User: The target is a Mor transcription activator domain-containing protein from Eubacteriales.

Target sequence: MGYIRAEEILPAEVIELIQNYVDGTNIYIPRKQENRQEWGAKTLYRREIQSRNQLIYRDYLSGRRIKELADAYFLSEKSIQRIIRTEKMSNVGCH

Starting antibody Fv: VH: QITLKESGPTLVKPTQTLTLTCTFSGFSLTYLGILISWIRQPPGKALEWLALINHDDQKKNNPSLKSRLTVTKDTSKNQVVLTMTNMDPVDTATYYCARSSLPFEFAYWGQGTLVTVSS VL: DIQMTQSPSSLSTSVGDRVTITCRASQGIINRLAWYQQKPGKAPKLLIYEATNLQSGVASRFSGSGSGTDFTFTISSLQPEDVATYFCQQYHLFPYTFGQGTKLEIK

Computed backbone of the complex, before any changes:
């Protein structure tokens, strides 16, 4: 069984949009028929989201409020809260 | 190489609408964390941030200019367009488009275009 | 809006001197502060971001320090090509705002 968690590959804001239609279930995402950029471009996009989320978490730890983060990073408060939870769990084993 | 260039009229009469186009190359506005902003500088005065747009068509306008500003994009043409209504002589300034990325400092600027508002 | 106040408004000093410019934010901005150099007729050039980080391709004589509300920009040894106006800018909250600038001249 080779499931990939949505939080590992999708931005929090995309997950929030999907949750308007389905949540708590598995979905199949069809293969695109059009030409796509190479794998390298897909990897860079993922790294950019990870960097954004780390900046958001750093700002949160320094006392920035959820509403301020949502405004500054162009995300919903729900997405900010999800990012903070995900980053917090990623940092539990780091001392 | 990342470049940005402003184009549009250099002379506008009071009450007219200004339309400026920022044409850029070396990057795509489809990339996460990239913002294109419009920033102006009246002669001899401080810079004033006007508005921005990102890859997801999210926008911010400076509240001091409220509904006078509209920012749109055409990703296929690598262009961002600023529309500013009801121009007044106090709006005379050099107008820049600039790119920022996370954490949102402005690393890349166009050369600017001077827009003069007079009768 | 967050007001950015620079000091001094102008400065005249000699080649080789240490230059210090300060910037104060009207409220805390953590480290979301940039410094720019602007020469007459040209667009600003980013020198420092996140208060202390030197932008790629910028000479090491430029540096920044501070956090919260009080920030300092330093040129360790002034060079002739450093004649310009210098601005701080916050990007912590919208609208982004700029300092009024410090005009730097050589005696």
């Amino acid at each position: 069984m080779g499931y990939i968690r949505a939080e590992e590959i999708l931005p929090a804001e995309v997950i929030e949009l999907i949750q308007n239609y389905v949540d708590g279930t598995n979905i199949y995402i069809p293969r695109k028929q059009e030409n796509r950029q190479e794998w390298g471009a897909k990897t860079l996009y993922r790294r950019e989201i990870q960097s954004r989320n780390q900046l958001i978490y750093r700002d949160y730890l320094s006392g920035r409020r959820i509403k301020e983060l949502a405004d500054a990073y162009f995300l919903s408060e729900k997405s900010i809260q999800r990012i903070i939870r995900t980053e917090k769990m990623s940092n539990v084993g780091c001392h | 190489q990342i470049t940005l260039k402003e184009s549009g009229p250099t002379l506008v009469k009071p009450t007219q609408t200004l339309t400026l186009t920022c044409t850029f190359s070396g990057f795509s506005l489809t990339y996460l964390g990239i913002l294109i902003s419009w920033i102006r500088q009246p002669p001899g005065k401080a810079l004033e941030w006007l508005a921005l747009i990102n890859h997801d068509d999210q926008k911010k306008n400076n509240p001091s200019l409220k509904s006078r500003l509209t920012v749109t994009k055409d990703t296929s043409k690598n262009q961002v367009v600023l529309t500013m209504t009801n121009m007044d002589p106090v709006d005379t300034a050099t107008y820049y488009c600039a790119r920022s990325s996370l954490p949102f400092e402005f690393a890349y600027w166009g050369q600017g275009t001077l827009v003069t508002v007079s009768s | 809006d967050i007001q950015m106040t620079q000091s001094p408004s102008s400065l005249s000093t000699s080649v080789g001197d240490r230059v210090t410019i300060t910037c104060r934010a009207s409220q805390g901005i953590i480290n979301r502060l940039a410094w720019y150099q602007q020469k007459p007729g040209k667009a600003p050039k980013l020198l420092i971001y996140e208060a202390t980080n030197l932008q790629s391709g910028v000479a090491s004589r430029f540096s920044g320090s501070g956090s919260g509300t009080d920030f300092t920009f330093t040129i360790s040894s002034l060079q002739p090509e450093d004649v310009a106006t210098y601005f701080c800018q916050q990007y912590h909250l919208f609208p982004y705002t700029f300092g009024q600038g410090t005009k730097l001249e050589i005696k």

Structures and binding changes here come from computer predictions, not laboratory measurements. Numbering is sequential along each chain, with H: and L: marking the heavy and light chains and target residues unprefixed. What does H:Tyr31Ser do?

Advisor: It is predicted to strengthen binding. In CDR-H1, tyrosine has no steady target contact, whereas serine hydrogen bonds to Glu48, perhaps because its shorter side chain places a hydroxyl nearer the carboxylate. This mutant becomes the template, the design that new substitutions are made in and compared with.

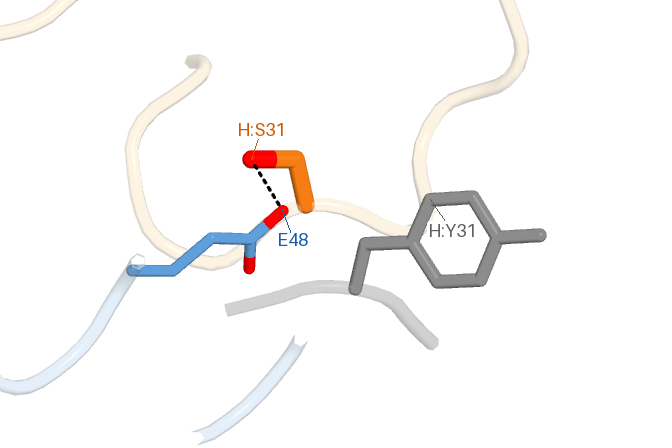
H:Tyr31Ser beside Glu48, with the old side chain gray, the new one orange and the target blue. The close-ups each come from a single predicted structure, whose polar contacts are dashed; the description keeps to bonds found in a majority of the models.

User: What about L:Ile30Leu with L:Arg32Lys?

Advisor: This CDR-L1 pair is predicted to strengthen binding, and both join the template. L:Leu30 still touches Arg64 but shifts from Ser62 to Gly63 in the target's loop. L:Lys32 keeps the Asp59 salt bridge and adds packing against Arg64, although it remains near the like charges of Arg58 and Arg64. A closer fit may explain the gain, but neither substitution can be credited alone.

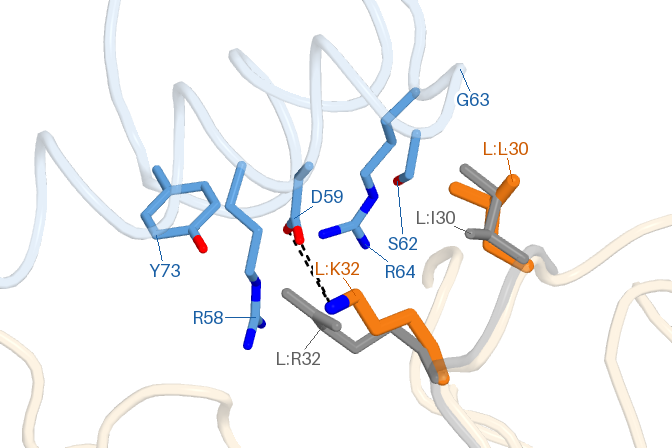
L:Ile30Leu and L:Arg32Lys near Arg58, Asp59, Ser62, Gly63 and Arg64.

User: And L:Phe94Tyr?

Advisor: Predicted binding is essentially unchanged, so the template stays. In CDR-L3, phenylalanine lies against Asp71 and Phe74, while tyrosine touches only Asp71, suggesting that this Phe74 contact is dispensable.

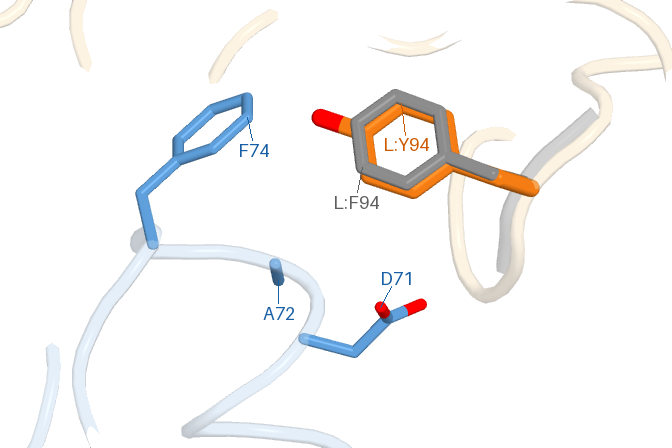
L:Phe94Tyr with Asp71, Ala72 and Phe74.

User: How does L:Lys32Arg with L:Phe94Ile fare?

Advisor: It is predicted to weaken binding greatly. Arginine retains the Asp59 salt bridge but not the Arg64 packing, and isoleucine touches Phe74 without reaching Asp71. Elsewhere, L:Glu50 loses its salt bridge to Arg58 and L:Leu30 leaves Gly63. Either substitution, or both, could be responsible.

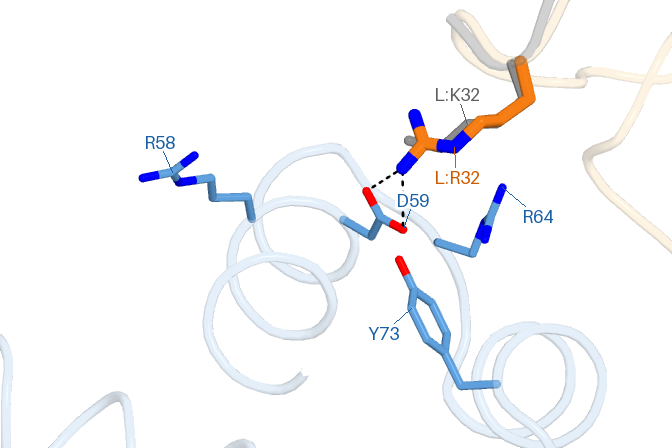
L:Lys32Arg among Arg58, Asp59, Arg64 and Tyr73.

User: What happens with H:Lys60Val?

Advisor: Binding is predicted to weaken sharply. This CDR-H2 lysine forms a salt bridge with Asp71 and rests against Phe74. The mutant cannot be placed reliably on the target, so its contacts are unknown, but short, uncharged valine cannot supply that salt bridge, a plausible cause.

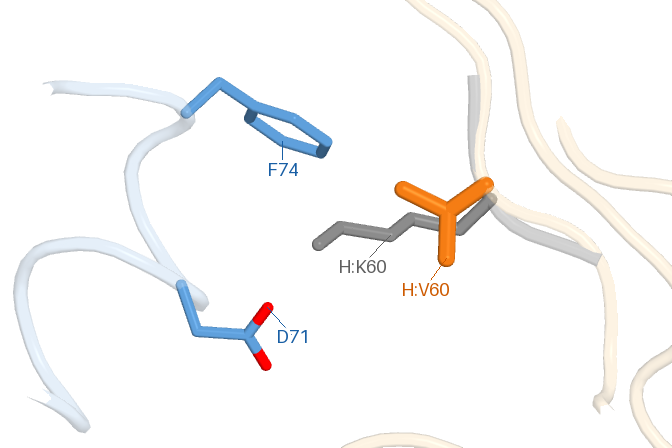
H:Lys60Val overlaid on the template's pose, near Asp71 and Phe74.

User: And H:Leu35Val?

Advisor: It is predicted to weaken binding. Both side chains touch Phe74 from CDR-H1, while H:Phe104 gains a Phe74 contact and L:Leu30 loses Gly63. Valine may fill the space less well, though the contacts give no clear explanation.

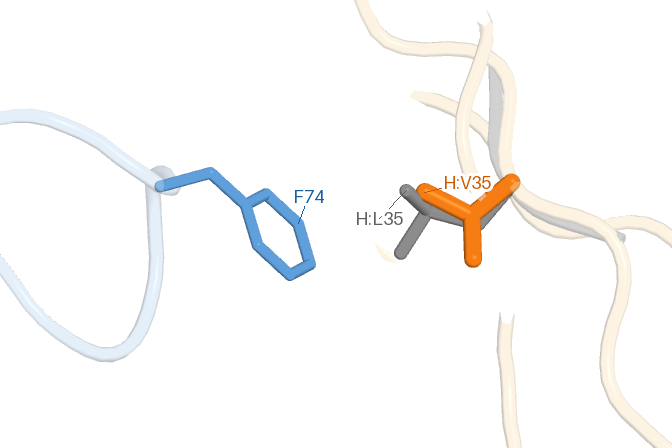
H:Leu35Val next to Phe74.

User: What about L:Leu30Ile with L:Tyr91Met?

Advisor: Predicted binding holds steady, and neither is kept. Isoleucine adds Ser62 to the Gly63 and Arg64 contacts. In CDR-L3, tyrosine only grazes Arg64, whereas methionine hydrogen bonds to it through the backbone. These additions bring no net advantage.

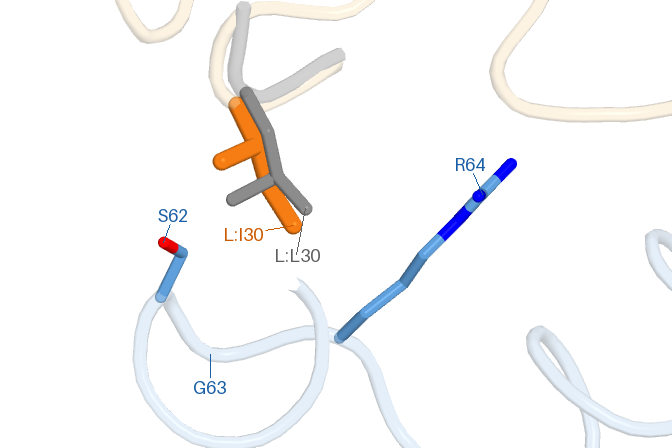
L:Leu30Ile alongside Ser62, Gly63 and Arg64.

User: How about H:Phe104Ala with L:Leu30Gln?

Advisor: Together they are predicted to weaken binding greatly. Alanine removes the CDR-H3 ring that meets Tyr73 and makes no lasting contact itself. Glutamine keeps Arg64 but trades Gly63 packing for a hydrogen bond to the Ser62 backbone. H:Leu102 also loses Leu55, and L:Lys32 stops packing against Arg64. The missing aromatic contact is a plausible cause, though it is not isolated here.

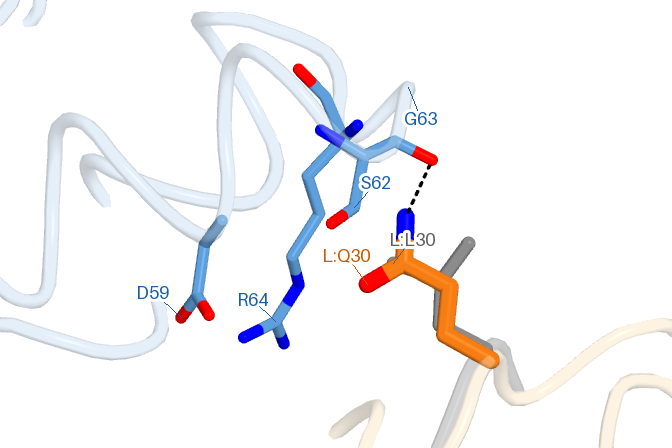
L:Leu30Gln near Asp59, Ser62, Gly63 and Arg64.

User: And H:Phe104Ile with L:His92Trp?

Advisor: This mutant is predicted to weaken binding severely. Isoleucine, though hydrophobic, loses the Tyr73 contact. In CDR-L3, tryptophan touches Asp59 and Arg64 and keeps its backbone hydrogen bond to Arg64, but lacks histidine's side-chain bond. H:Leu32 also disengages from Glu48 and Arg52, so the cost may be spread across both chains.

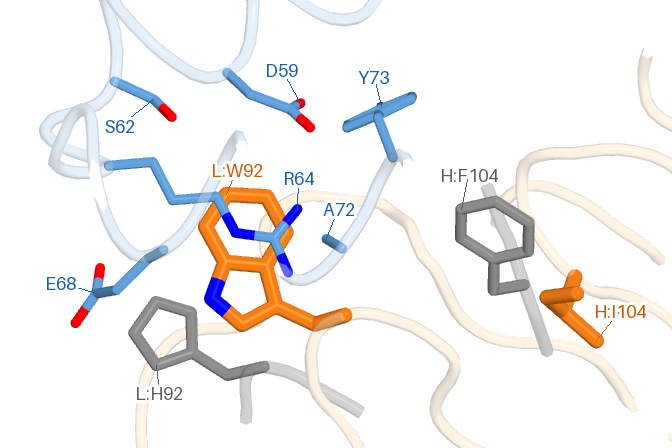
H:Phe104Ile and L:His92Trp with Asp59, Arg64 and Tyr73.

User: What do H:Ser31Asn and H:Leu102Val do together?

Advisor: They are predicted to weaken binding greatly. Serine only brushes Glu48 in this template, and asparagine finds no steady partner. In CDR-H3, leucine spans Arg52, Leu55 and Tyr73, while valine reaches only Arg52. H:Leu32 again loses Glu48 and Arg52. Reduced packing on these helices probably contributes, despite new contacts from H:Pro103 to Leu55 and H:Phe104 to Phe74.

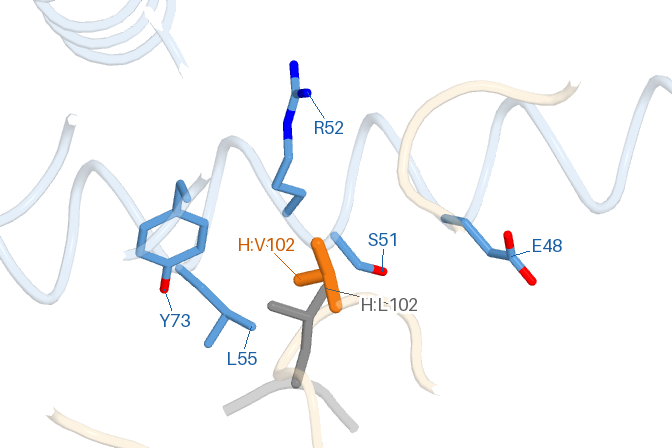
H:Leu102Val among Glu48, Arg52, Leu55 and Tyr73.

User: What about L:His92Tyr with L:Phe94Tyr?

Advisor: Binding is predicted to stay about the same, so the template stands. L:Tyr92 keeps the packing and backbone bond with Arg64, but its side chain now touches and hydrogen bonds to Glu68, possibly offsetting histidine's lost bond to Arg64. L:Tyr94 again keeps Asp71 and loses Phe74.

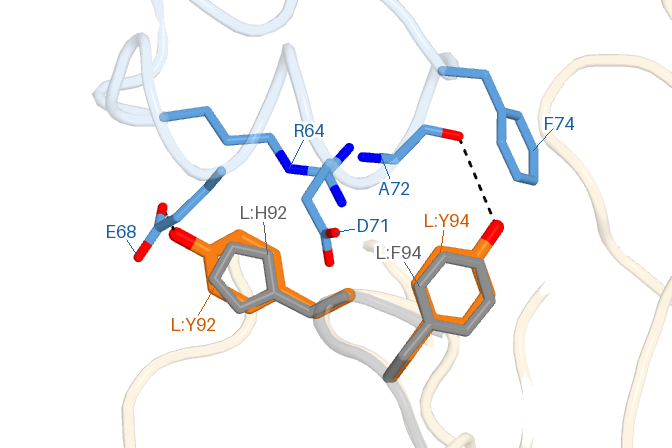
L:His92Tyr and L:Phe94Tyr near Arg64, Glu68, Asp71 and Phe74.

User: And H:Gln58Trp?

Advisor: The substitution is predicted to weaken binding. This CDR-H2 glutamine rests against Phe74 and hydrogen bonds to its backbone, whereas tryptophan keeps only the packing. Its bulky ring may fit poorly here, so the lost bond need not be the cause.

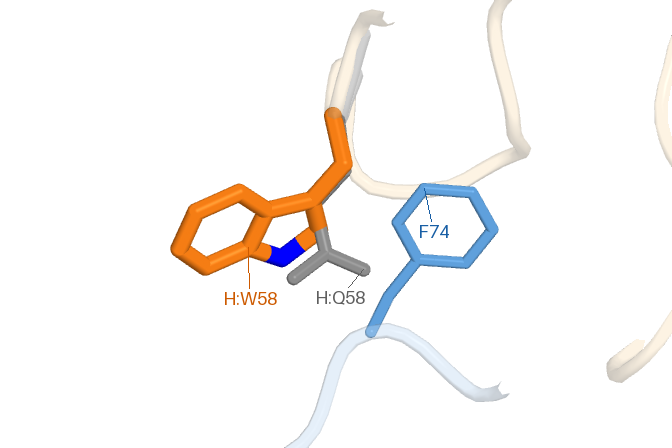
H:Gln58Trp beside Phe74.

User: How does H:Leu35Arg fare?

Advisor: It is predicted to strengthen binding and joins the template. Arginine preserves leucine's Phe74 contact and adds a hydrogen bond to the Ala72 backbone, although L:Phe94 loses Phe74. Its long stem and polar tip apparently combine packing with a bond that neither leucine nor valine can offer.

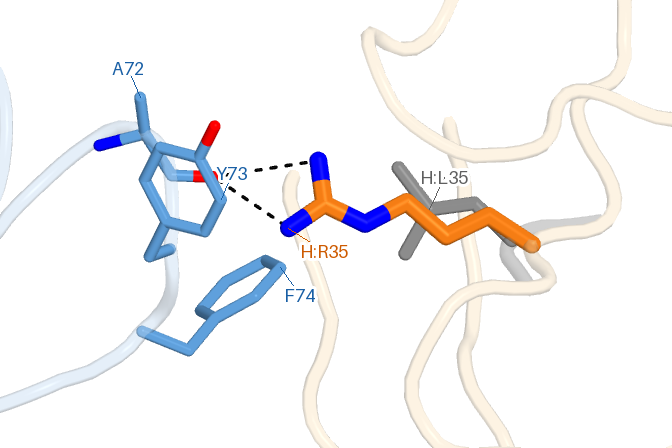
H:Leu35Arg with Ala72, Tyr73 and Phe74.

User: What does L:His92Trp do alone?

Advisor: Binding is predicted to weaken. Tryptophan lies against Arg64 and Glu68 and retains the backbone bond, but loses histidine's side-chain bond to Arg64. Unlike tyrosine, it forms no replacement, which may explain the cost. Nearby, L:Lys32 loses its Arg64 packing and L:Leu30 shifts from Gly63 to Ser62.

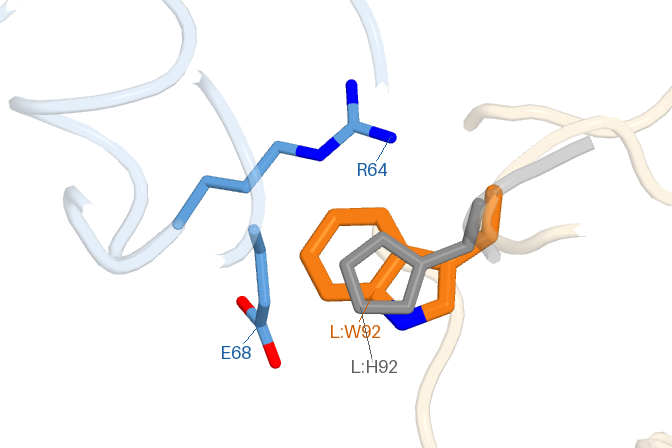
L:His92Trp beside Arg64 and Glu68.

User: And L:Glu50Asp?

Advisor: Little change in binding is predicted, and glutamate stays. In CDR-L2, it forms a salt bridge with Arg58 but also sits near negatively charged Asp59. The shorter aspartate engages neither, so losing an attraction and a repulsion may balance out.

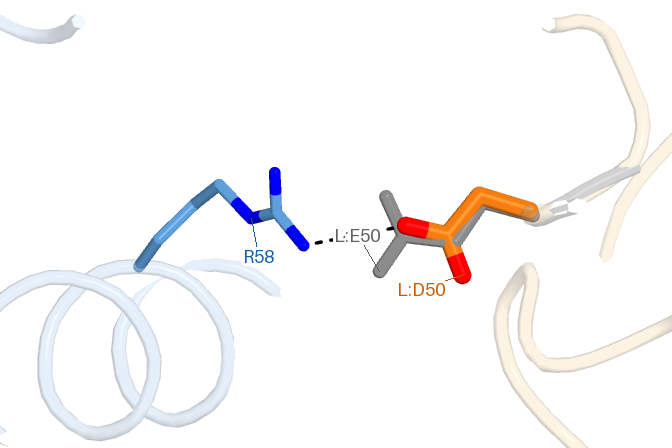
L:Glu50Asp near Arg58.

User: What about H:Leu102Tyr with L:Leu30Gln?

Advisor: The pair is predicted to weaken binding. Tyrosine touches Arg52, Leu55 and Tyr73, just as leucine does. Glutamine keeps Arg64 and replaces packing against Gly63 with a hydrogen bond to its backbone. These similar contacts leave the decline unexplained.

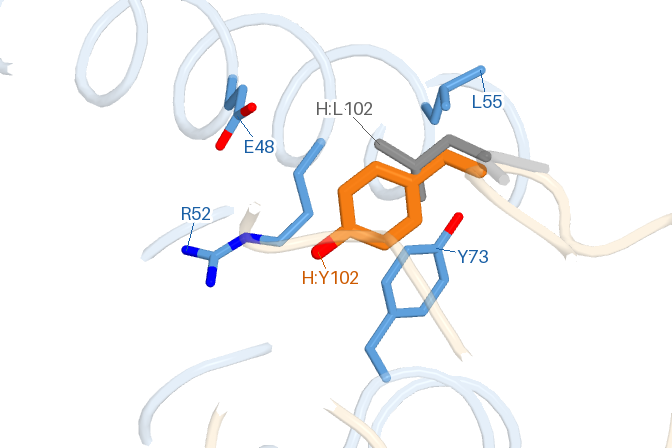
H:Leu102Tyr among Glu48, Arg52, Leu55 and Tyr73.

User: And H:Gln58Asn?

Advisor: Predicted binding is about level, so glutamine stays. Asparagine still touches Phe74 but loses the hydrogen bond to its backbone. That bond therefore seems dispensable, pointing to bulk as tryptophan's likelier problem.

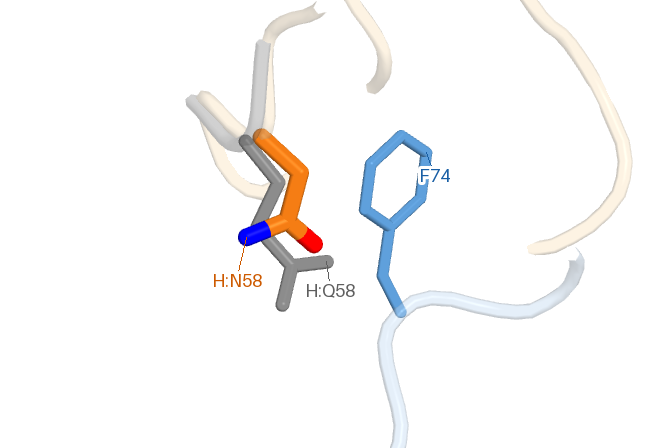
H:Gln58Asn next to Phe74.

User: Which design ranks highest, and what does this target want from a binder?

Advisor: The template carrying H:Tyr31Ser, H:Leu35Arg, L:Ile30Leu and L:Arg32Lys leads the series and is predicted to bind far more strongly than the starting antibody.

Its sequence: VH: QITLKESGPTLVKPTQTLTLTCTFSGFSLTSLGIRISWIRQPPGKALEWLALINHDDQKKNNPSLKSRLTVTKDTSKNQVVLTMTNMDPVDTATYYCARSSLPFEFAYWGQGTLVTVSS VL: DIQMTQSPSSLSTSVGDRVTITCRASQGILNKLAWYQQKPGKAPKLLIYEATNLQSGVASRFSGSGSGTDFTFTISSLQPEDVATYFCQQYHLFPYTFGQGTKLEIK

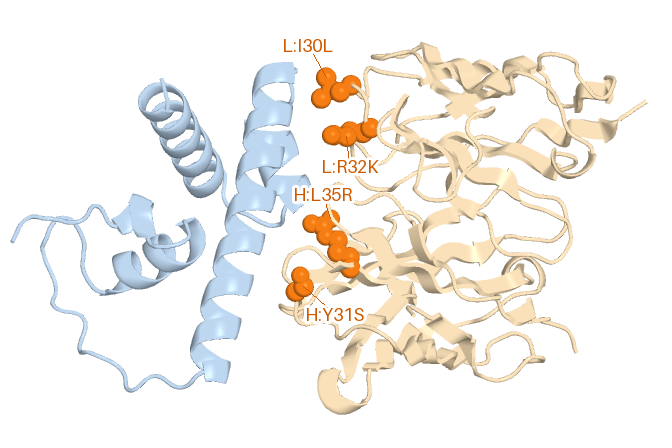
The whole complex, with the target pale blue, the antibody pale orange and the substituted side chains as orange spheres.

The predictions favor surrounding Phe74 with side chains that combine packing and polar bonds: H:Arg35 reaching the Ala72 backbone and H:Lys60 pairing with Asp71. A modest amide, glutamine or asparagine, suits H:58. Along the helices, they favor small, polar H:Ser31 near Glu48 and hydrophobic packing from H:Leu32, H:Leu102 and H:Phe104, although H:Leu32 is never varied and the other two change only in paired substitutions.

Around Arg64, the preferred combination is L:Leu30, L:Lys32 paired with Asp59, and a hydrogen-bonding ring such as histidine at L:92. Phenylalanine or tyrosine serves at L:94, and either acidic residue at L:50.

The predictions argue against valine at H:35 or H:60 and tryptophan at H:58 or L:92. More tentatively, the paired mutants discourage removing the H:Phe104 ring, replacing H:Leu102 with valine or tyrosine, or putting glutamine at L:30.